# A nanobody against a Sorangium glycogen-binding domain protein

The surface this nanobody covers is made mostly of beta strands, where aromatic and other nonpolar side chains lie among charged ones. It belongs to an AMP-activated protein kinase glycogen-binding domain-containing protein from Sorangium. All structures and binding outcomes here come from computer prediction, and none is measured.

Target sequence: MKRIKLKLHSDEYHLSAVGFLFEAPAPAADPEGVKPFSIRNTVFPEFDLEPGNYVFRFRIRNGSGKFQLFAFDPKTNQSTRAEYDTASGADGLTFRFTVAP

Starting nanobody: QVQLVESGGGLVQAGGSLRLSCAASGSVFSIDAMGWYRQAPGKQRELVAAILRDDYAYYADSVKGRFTISRDNAKNTVYLQMNSLKPGDTAVYYCNLVRRVGTGFEHYWGQGTQVTVSS

Numbering runs sequentially along each chain, not by an antibody scheme. Edits are always to the nanobody, and each mutant is made from and compared with the incumbent, the best design so far.

## CDR2 and the strands beneath it

What happens on changing alanine 50 to glycine and isoleucine 51 to valine? Ala50 rests on target Phe20, which Ile51 only grazes. The pair is predicted to weaken binding. No reliable pose emerges, though trimming both side chains may loosen the fit around Phe20.

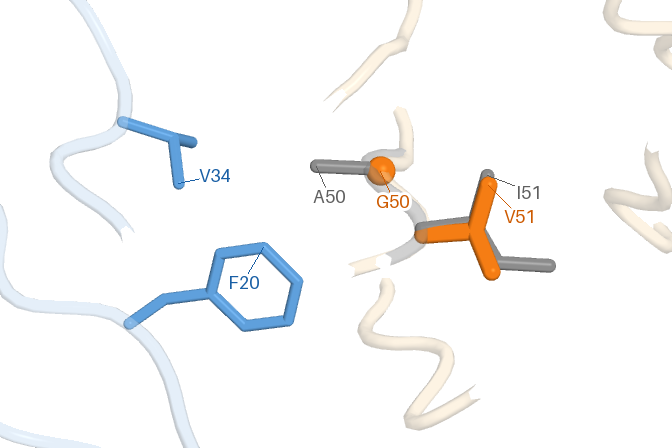
Alanine 50 to glycine and isoleucine 51 to valine, overlaid on the incumbent's pose near Phe20 and Val34, with old side chains gray, new ones orange and target residues blue. Throughout, dashed lines are the polar contacts of just the one model drawn; only those that persist from model to model count as bonds in the text.

How about tyrosine 56 to asparagine? The tyrosine lies across target Val18, Gly19, Phe20, Phe58 and Arg59 and hydrogen-bonds to Asp91. The predicted effect is negative. The mutant's placement is uncertain, but asparagine is probably too short to span this patch.

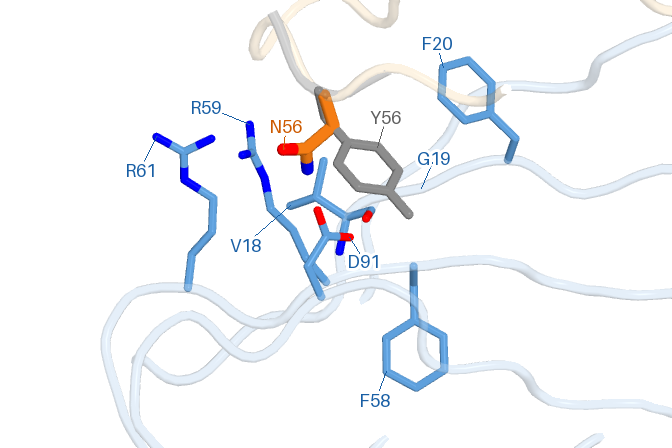
Tyrosine 56 to asparagine, overlaid on the incumbent's pose near target Phe20, Phe58 and Asp91.

What if tyrosine 56 goes to serine and arginine 100 to isoleucine? Tyr56 covers that same patch, while Arg100 in CDR3 touches target Phe47 and hydrogen-bonds to the Glu46 backbone. These edits are predicted to impair binding. With no dependable pose, losing the ring and losing the arginine are both plausible causes.

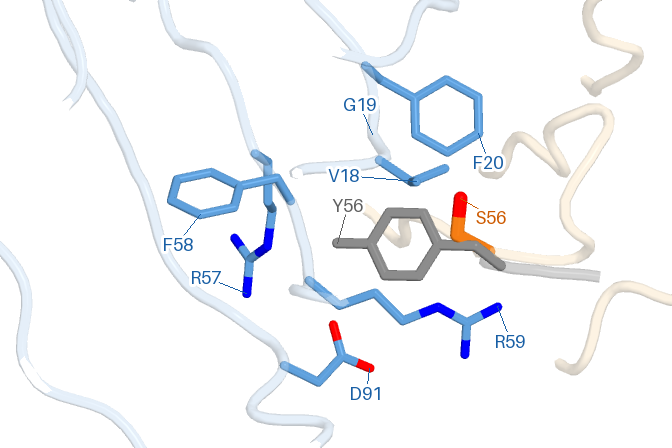
Tyrosine 56 to serine, overlaid on the incumbent's pose near target Phe20, Arg59 and Asp91.

How do leucine 52 to proline and tyrosine 58 to tryptophan fare? Leu52 contacts target Val18 through Phe20 and Pro36, and Tyr58 meets Phe20 and Arg57. Binding is predicted to weaken. The pose is unresolved; proline may distort the loop, or tryptophan may crowd it.

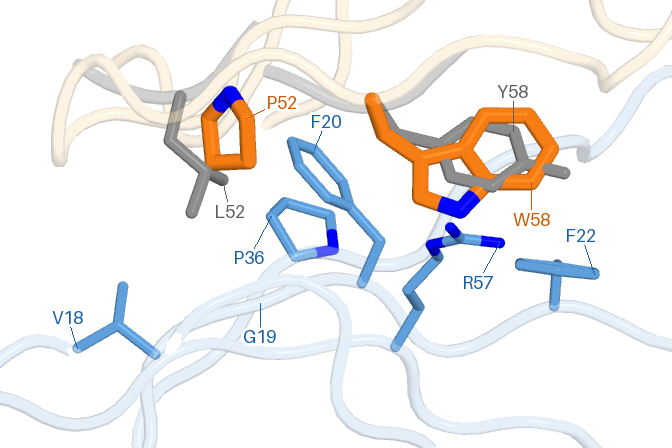
Leucine 52 to proline and tyrosine 58 to tryptophan, overlaid on the incumbent's pose near target Phe20, Pro36 and Arg57.

## CDR3 and the tip of CDR2

What does phenylalanine 105 to tryptophan do? The phenylalanine sits against target Lys35, Pro36 and Phe47. This edit is predicted to strengthen binding greatly, and the mutant becomes the incumbent. Tryptophan keeps those neighbors and adds a hydrogen bond to the Pro36 backbone, while nanobody His107 gains one to the Val34 backbone. A larger ring with an NH donor seems to suit this site, even though CDR2 loses some contact with Phe20.

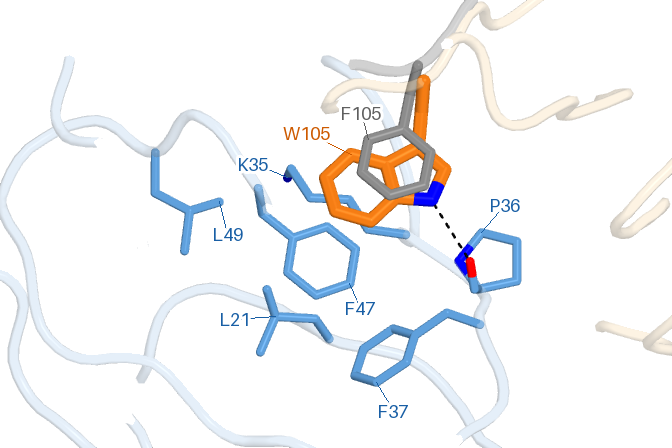
Phenylalanine 105 to tryptophan beside target Lys35, Pro36 and Phe47.

What comes of aspartate 54 to leucine with arginine 100 to threonine? Asp54 now touches target Val18 and bonds through its backbone to Arg61, and Arg100 still holds Glu46 and Phe47. The predicted effect is strongly negative. No trustworthy pose results, but an acid may suit Arg61 better than leucine does, and threonine lacks arginine's reach.

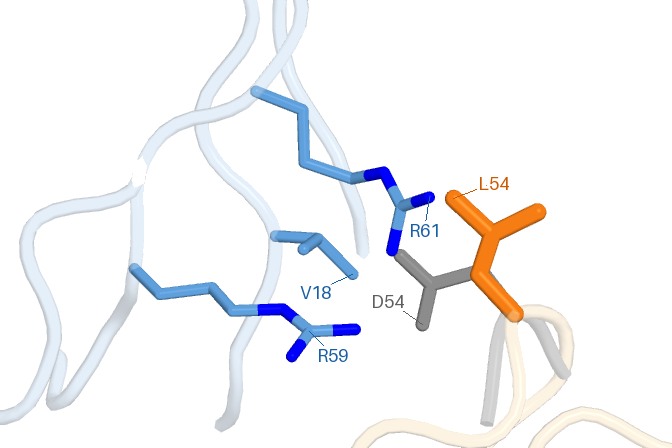
Aspartate 54 to leucine, overlaid on the incumbent's pose near target Val18, Arg59 and Arg61.

Does arginine 53 to aspartate matter? Arg53 has no lasting contact with the target. Predicted binding is essentially unchanged, so the incumbent stays. Neighboring Asp54 slips off target Val18, but the new aspartate finds no partner, which probably explains why reversing the charge does so little.

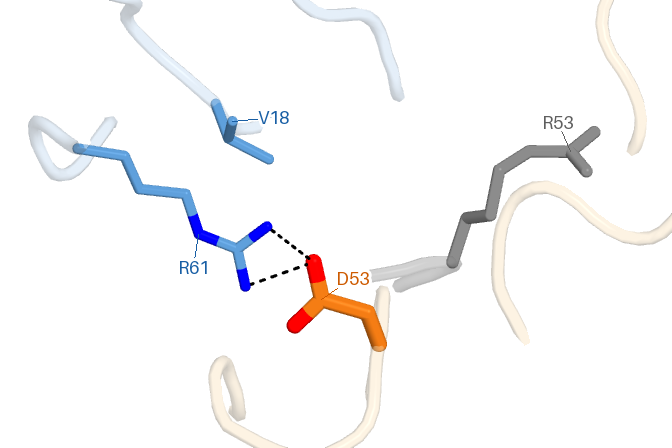
Arginine 53 to aspartate, with target Val18 and Arg61.

What about tryptophan 105 to phenylalanine with histidine 107 to arginine? Trp105 bonds to the backbone of target Pro36, and His107 to that of Glu32 and Val34. The combination is predicted to impair binding severely. Arg107 keeps the histidine's bonds but brings positive charge near target Lys35. The Pro36 bond disappears, as does nanobody Thr103's backbone pairing with target Asp48. Undoing the earlier tryptophan gain is the likely main cost.

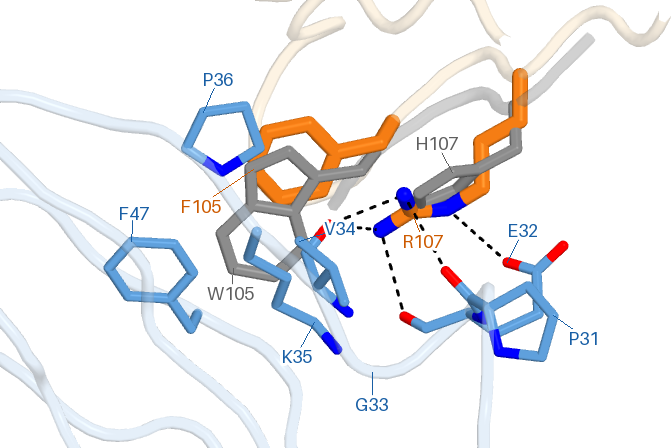
Tryptophan 105 to phenylalanine and histidine 107 to arginine along target Glu32 to Pro36.

## The Phe20 face and the Asp48 strand

What follows from leucine 52 to methionine and tyrosine 58 to lysine? Leu52 now touches target Gly19 and Pro36, and Tyr58 touches Phe20, Pro27 and Arg57. Predicted binding weakens sharply. The pose is unsettled, though lysine could be repelled by Arg57.

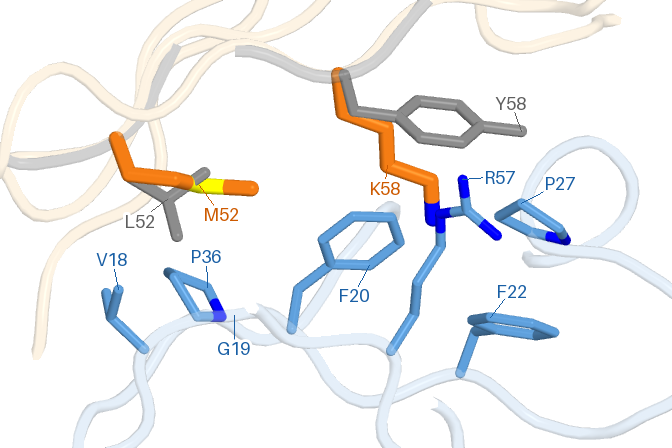
Leucine 52 to methionine and tyrosine 58 to lysine, overlaid on the incumbent's pose near target Phe20, Pro27 and Arg57.

And tyrosine 56 to phenylalanine with threonine 103 to aspartate? Tyr56 hydrogen-bonds to target Asp91, while Thr103 touches Arg3, Glu46 and Phe47 and bonds to Asp48, including backbone to backbone. The predicted effect is large and negative. Phe56 keeps most of the packing but loses Asp91. Asp103 forms a salt bridge with Arg3 but gives up Phe47 and Asp48, perhaps repelled by the nearby acids. Either loss could be responsible.

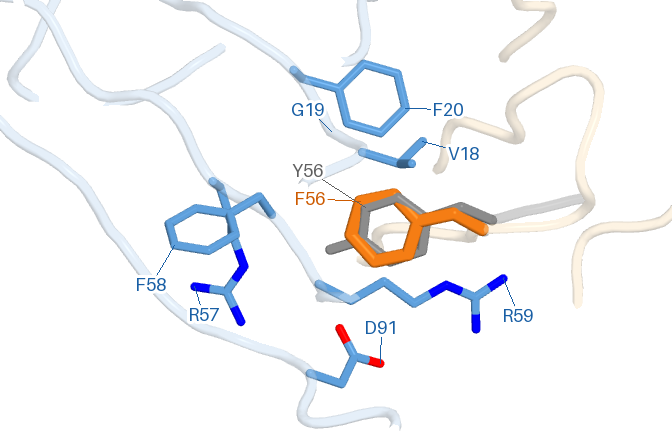
Tyrosine 56 to phenylalanine among target Phe20, Phe58, Arg59 and Asp91.

What results from leucine 52 to alanine and tyrosine 58 to serine? Between them, the old residues cover target Gly19, Phe20, Pro27, Pro36 and Arg57. This mutant is predicted to weaken binding. Both small replacements reach only Phe20, and nanobody Tyr56 loses target Asp91. New framework contacts with target Phe22 and Val34 apparently fail to compensate.

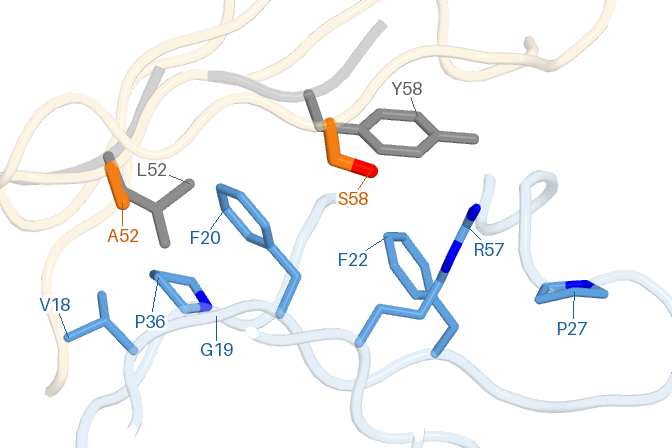
Leucine 52 to alanine and tyrosine 58 to serine near target Phe20, Pro36 and Arg57.

How does aspartate 54 to tyrosine work with threonine 103 to arginine? Asp54 sits by target Val18 and Arg61, and Thr103 pairs with Asp48. Together the edits are predicted to impair binding heavily. No convincing pose remains; the added bulk at either site may be hard to accommodate.

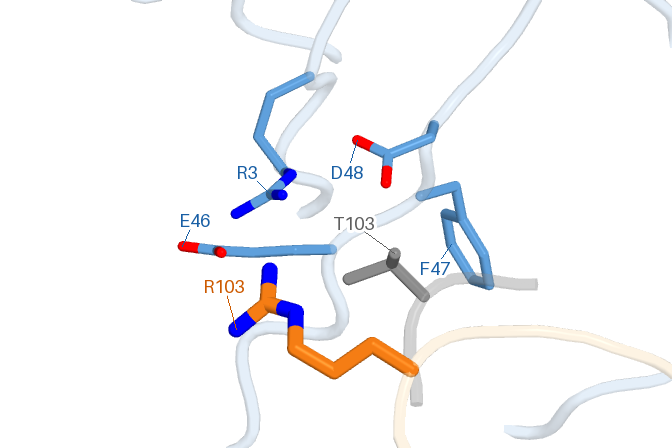
Threonine 103 to arginine, overlaid on the incumbent's pose near target Arg3, Glu46, Phe47 and Asp48.

What of aspartate 54 to tryptophan with tyrosine 56 to isoleucine? The old pair spans the target from Val18 and Arg61 to Asp91. The predicted effect is again strongly negative. The mutant cannot be placed reliably, but it lacks both the acid near Arg61 and the hydroxyl for Asp91, which may explain the result.

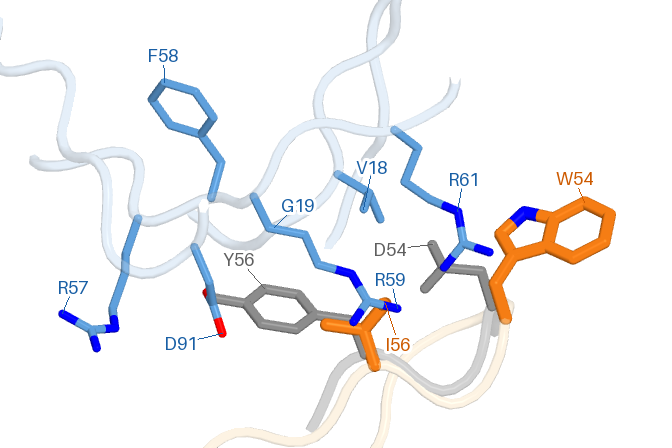
Aspartate 54 to tryptophan and tyrosine 56 to isoleucine, overlaid on the incumbent's pose near target Val18, Arg61 and Asp91.

## Around Val34, Phe20 and Asp48

What happens with tyrosine 58 to isoleucine and histidine 107 to arginine? Tyr58 lies on target Phe20, Pro27 and Arg57, and His107 runs along Glu32 to Val34. The pair is predicted to improve binding, giving a new incumbent. Ile58 keeps Phe20 and Arg57 and reaches Val34, while Arg107 adds a bond to the Gly33 backbone. Compact nonpolar packing and fuller backbone bonding may outweigh the nearby Lys35 charge and the loss of Tyr56's bond to Asp91. Neither edit can be credited alone.

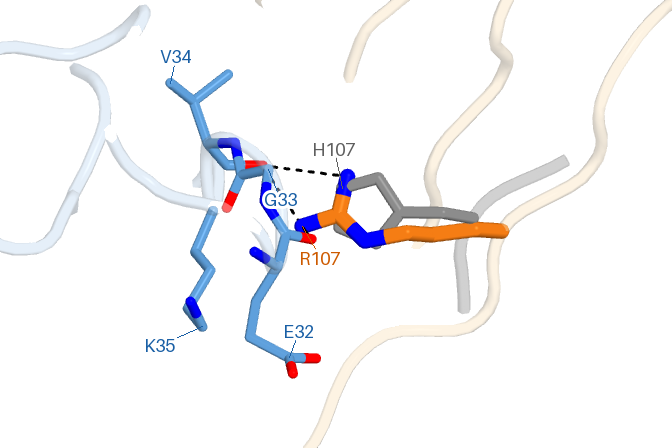
Histidine 107 to arginine beside target Glu32, Gly33, Val34 and Lys35.

What about leucine 52 to serine with glycine 104 to arginine? Leu52 here touches target Val18 through Phe20 and Pro36, whereas Gly104 has no stable contact. These edits are predicted to strengthen binding, and both carry forward. Ser52 touches only Phe20, and Arg104 reaches target Met1 and forms a salt bridge with Asp48. Nanobody Asp54 and Tyr56 settle onto Val18, while Arg100 loses its Glu46 bond. The gain could come from the resettled CDR2, the new CDR3 contacts or both.

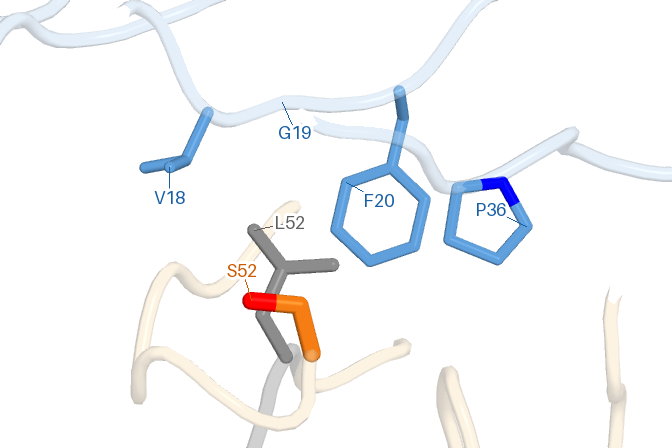
Leucine 52 to serine near target Val18, Gly19, Phe20 and Pro36.

Does arginine 104 to lysine make a difference? The arginine touches target Met1 and pairs with Asp48. The predicted effect is about neutral, and the incumbent stays. Lysine still lies against Asp48 but loses Met1 and the salt bridge, suggesting that neither is essential.

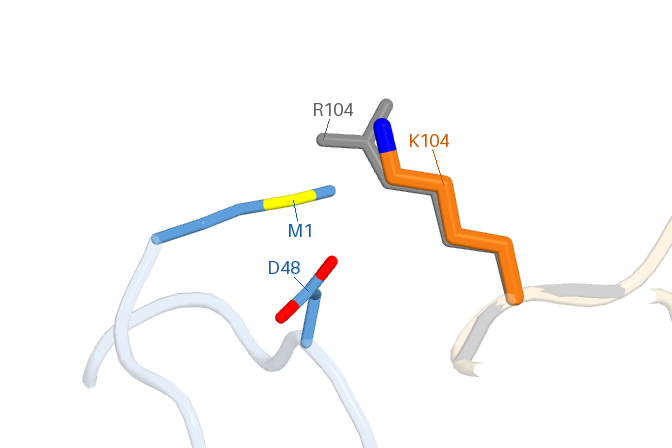
Arginine 104 to lysine with target Met1 and Asp48.

## The whole interface

The best design carries Ser52, Ile58, Arg104, Trp105 and Arg107. It is predicted to bind far more strongly than the start, with a confidently modelled interface.

Its sequence: QVQLVESGGGLVQAGGSLRLSCAASGSVFSIDAMGWYRQAPGKQRELVAAISRDDYAIYADSVKGRFTISRDNAKNTVYLQMNSLKPGDTAVYYCNLVRRVGTRWERYWGQGTQVTVSS

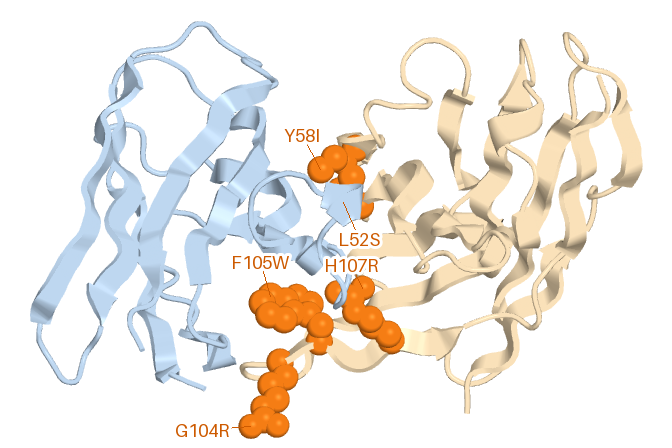
The final complex, with the target pale blue, the nanobody pale orange and side chains that differ from the start as orange spheres.

The predictions most clearly favor tryptophan at nanobody position 105, covering target Lys35, Pro36 and Phe47 and bonding to the Pro36 backbone. They also favor keeping Tyr56 across the Val18 to Asp91 patch, Asp54 near target Arg61, Arg100 on Phe47 and Thr103 paired with Asp48, although only Tyr56 among these is tested alone.

Around target Phe20, they favor a compact nonpolar residue at 58 and serine at 52. Position 107 suits a hydrogen-bond donor for the target's Glu32 to Val34 backbone, and 104 a long basic side chain beside Asp48. These preferences rest largely on paired edits. Position 53 tolerates either charge.

The predictions argue against removing the ring at 56 or returning 105 to phenylalanine and, less certainly, against bulky nonpolar or aromatic residues at 54, charge at 103 and lysine at 58.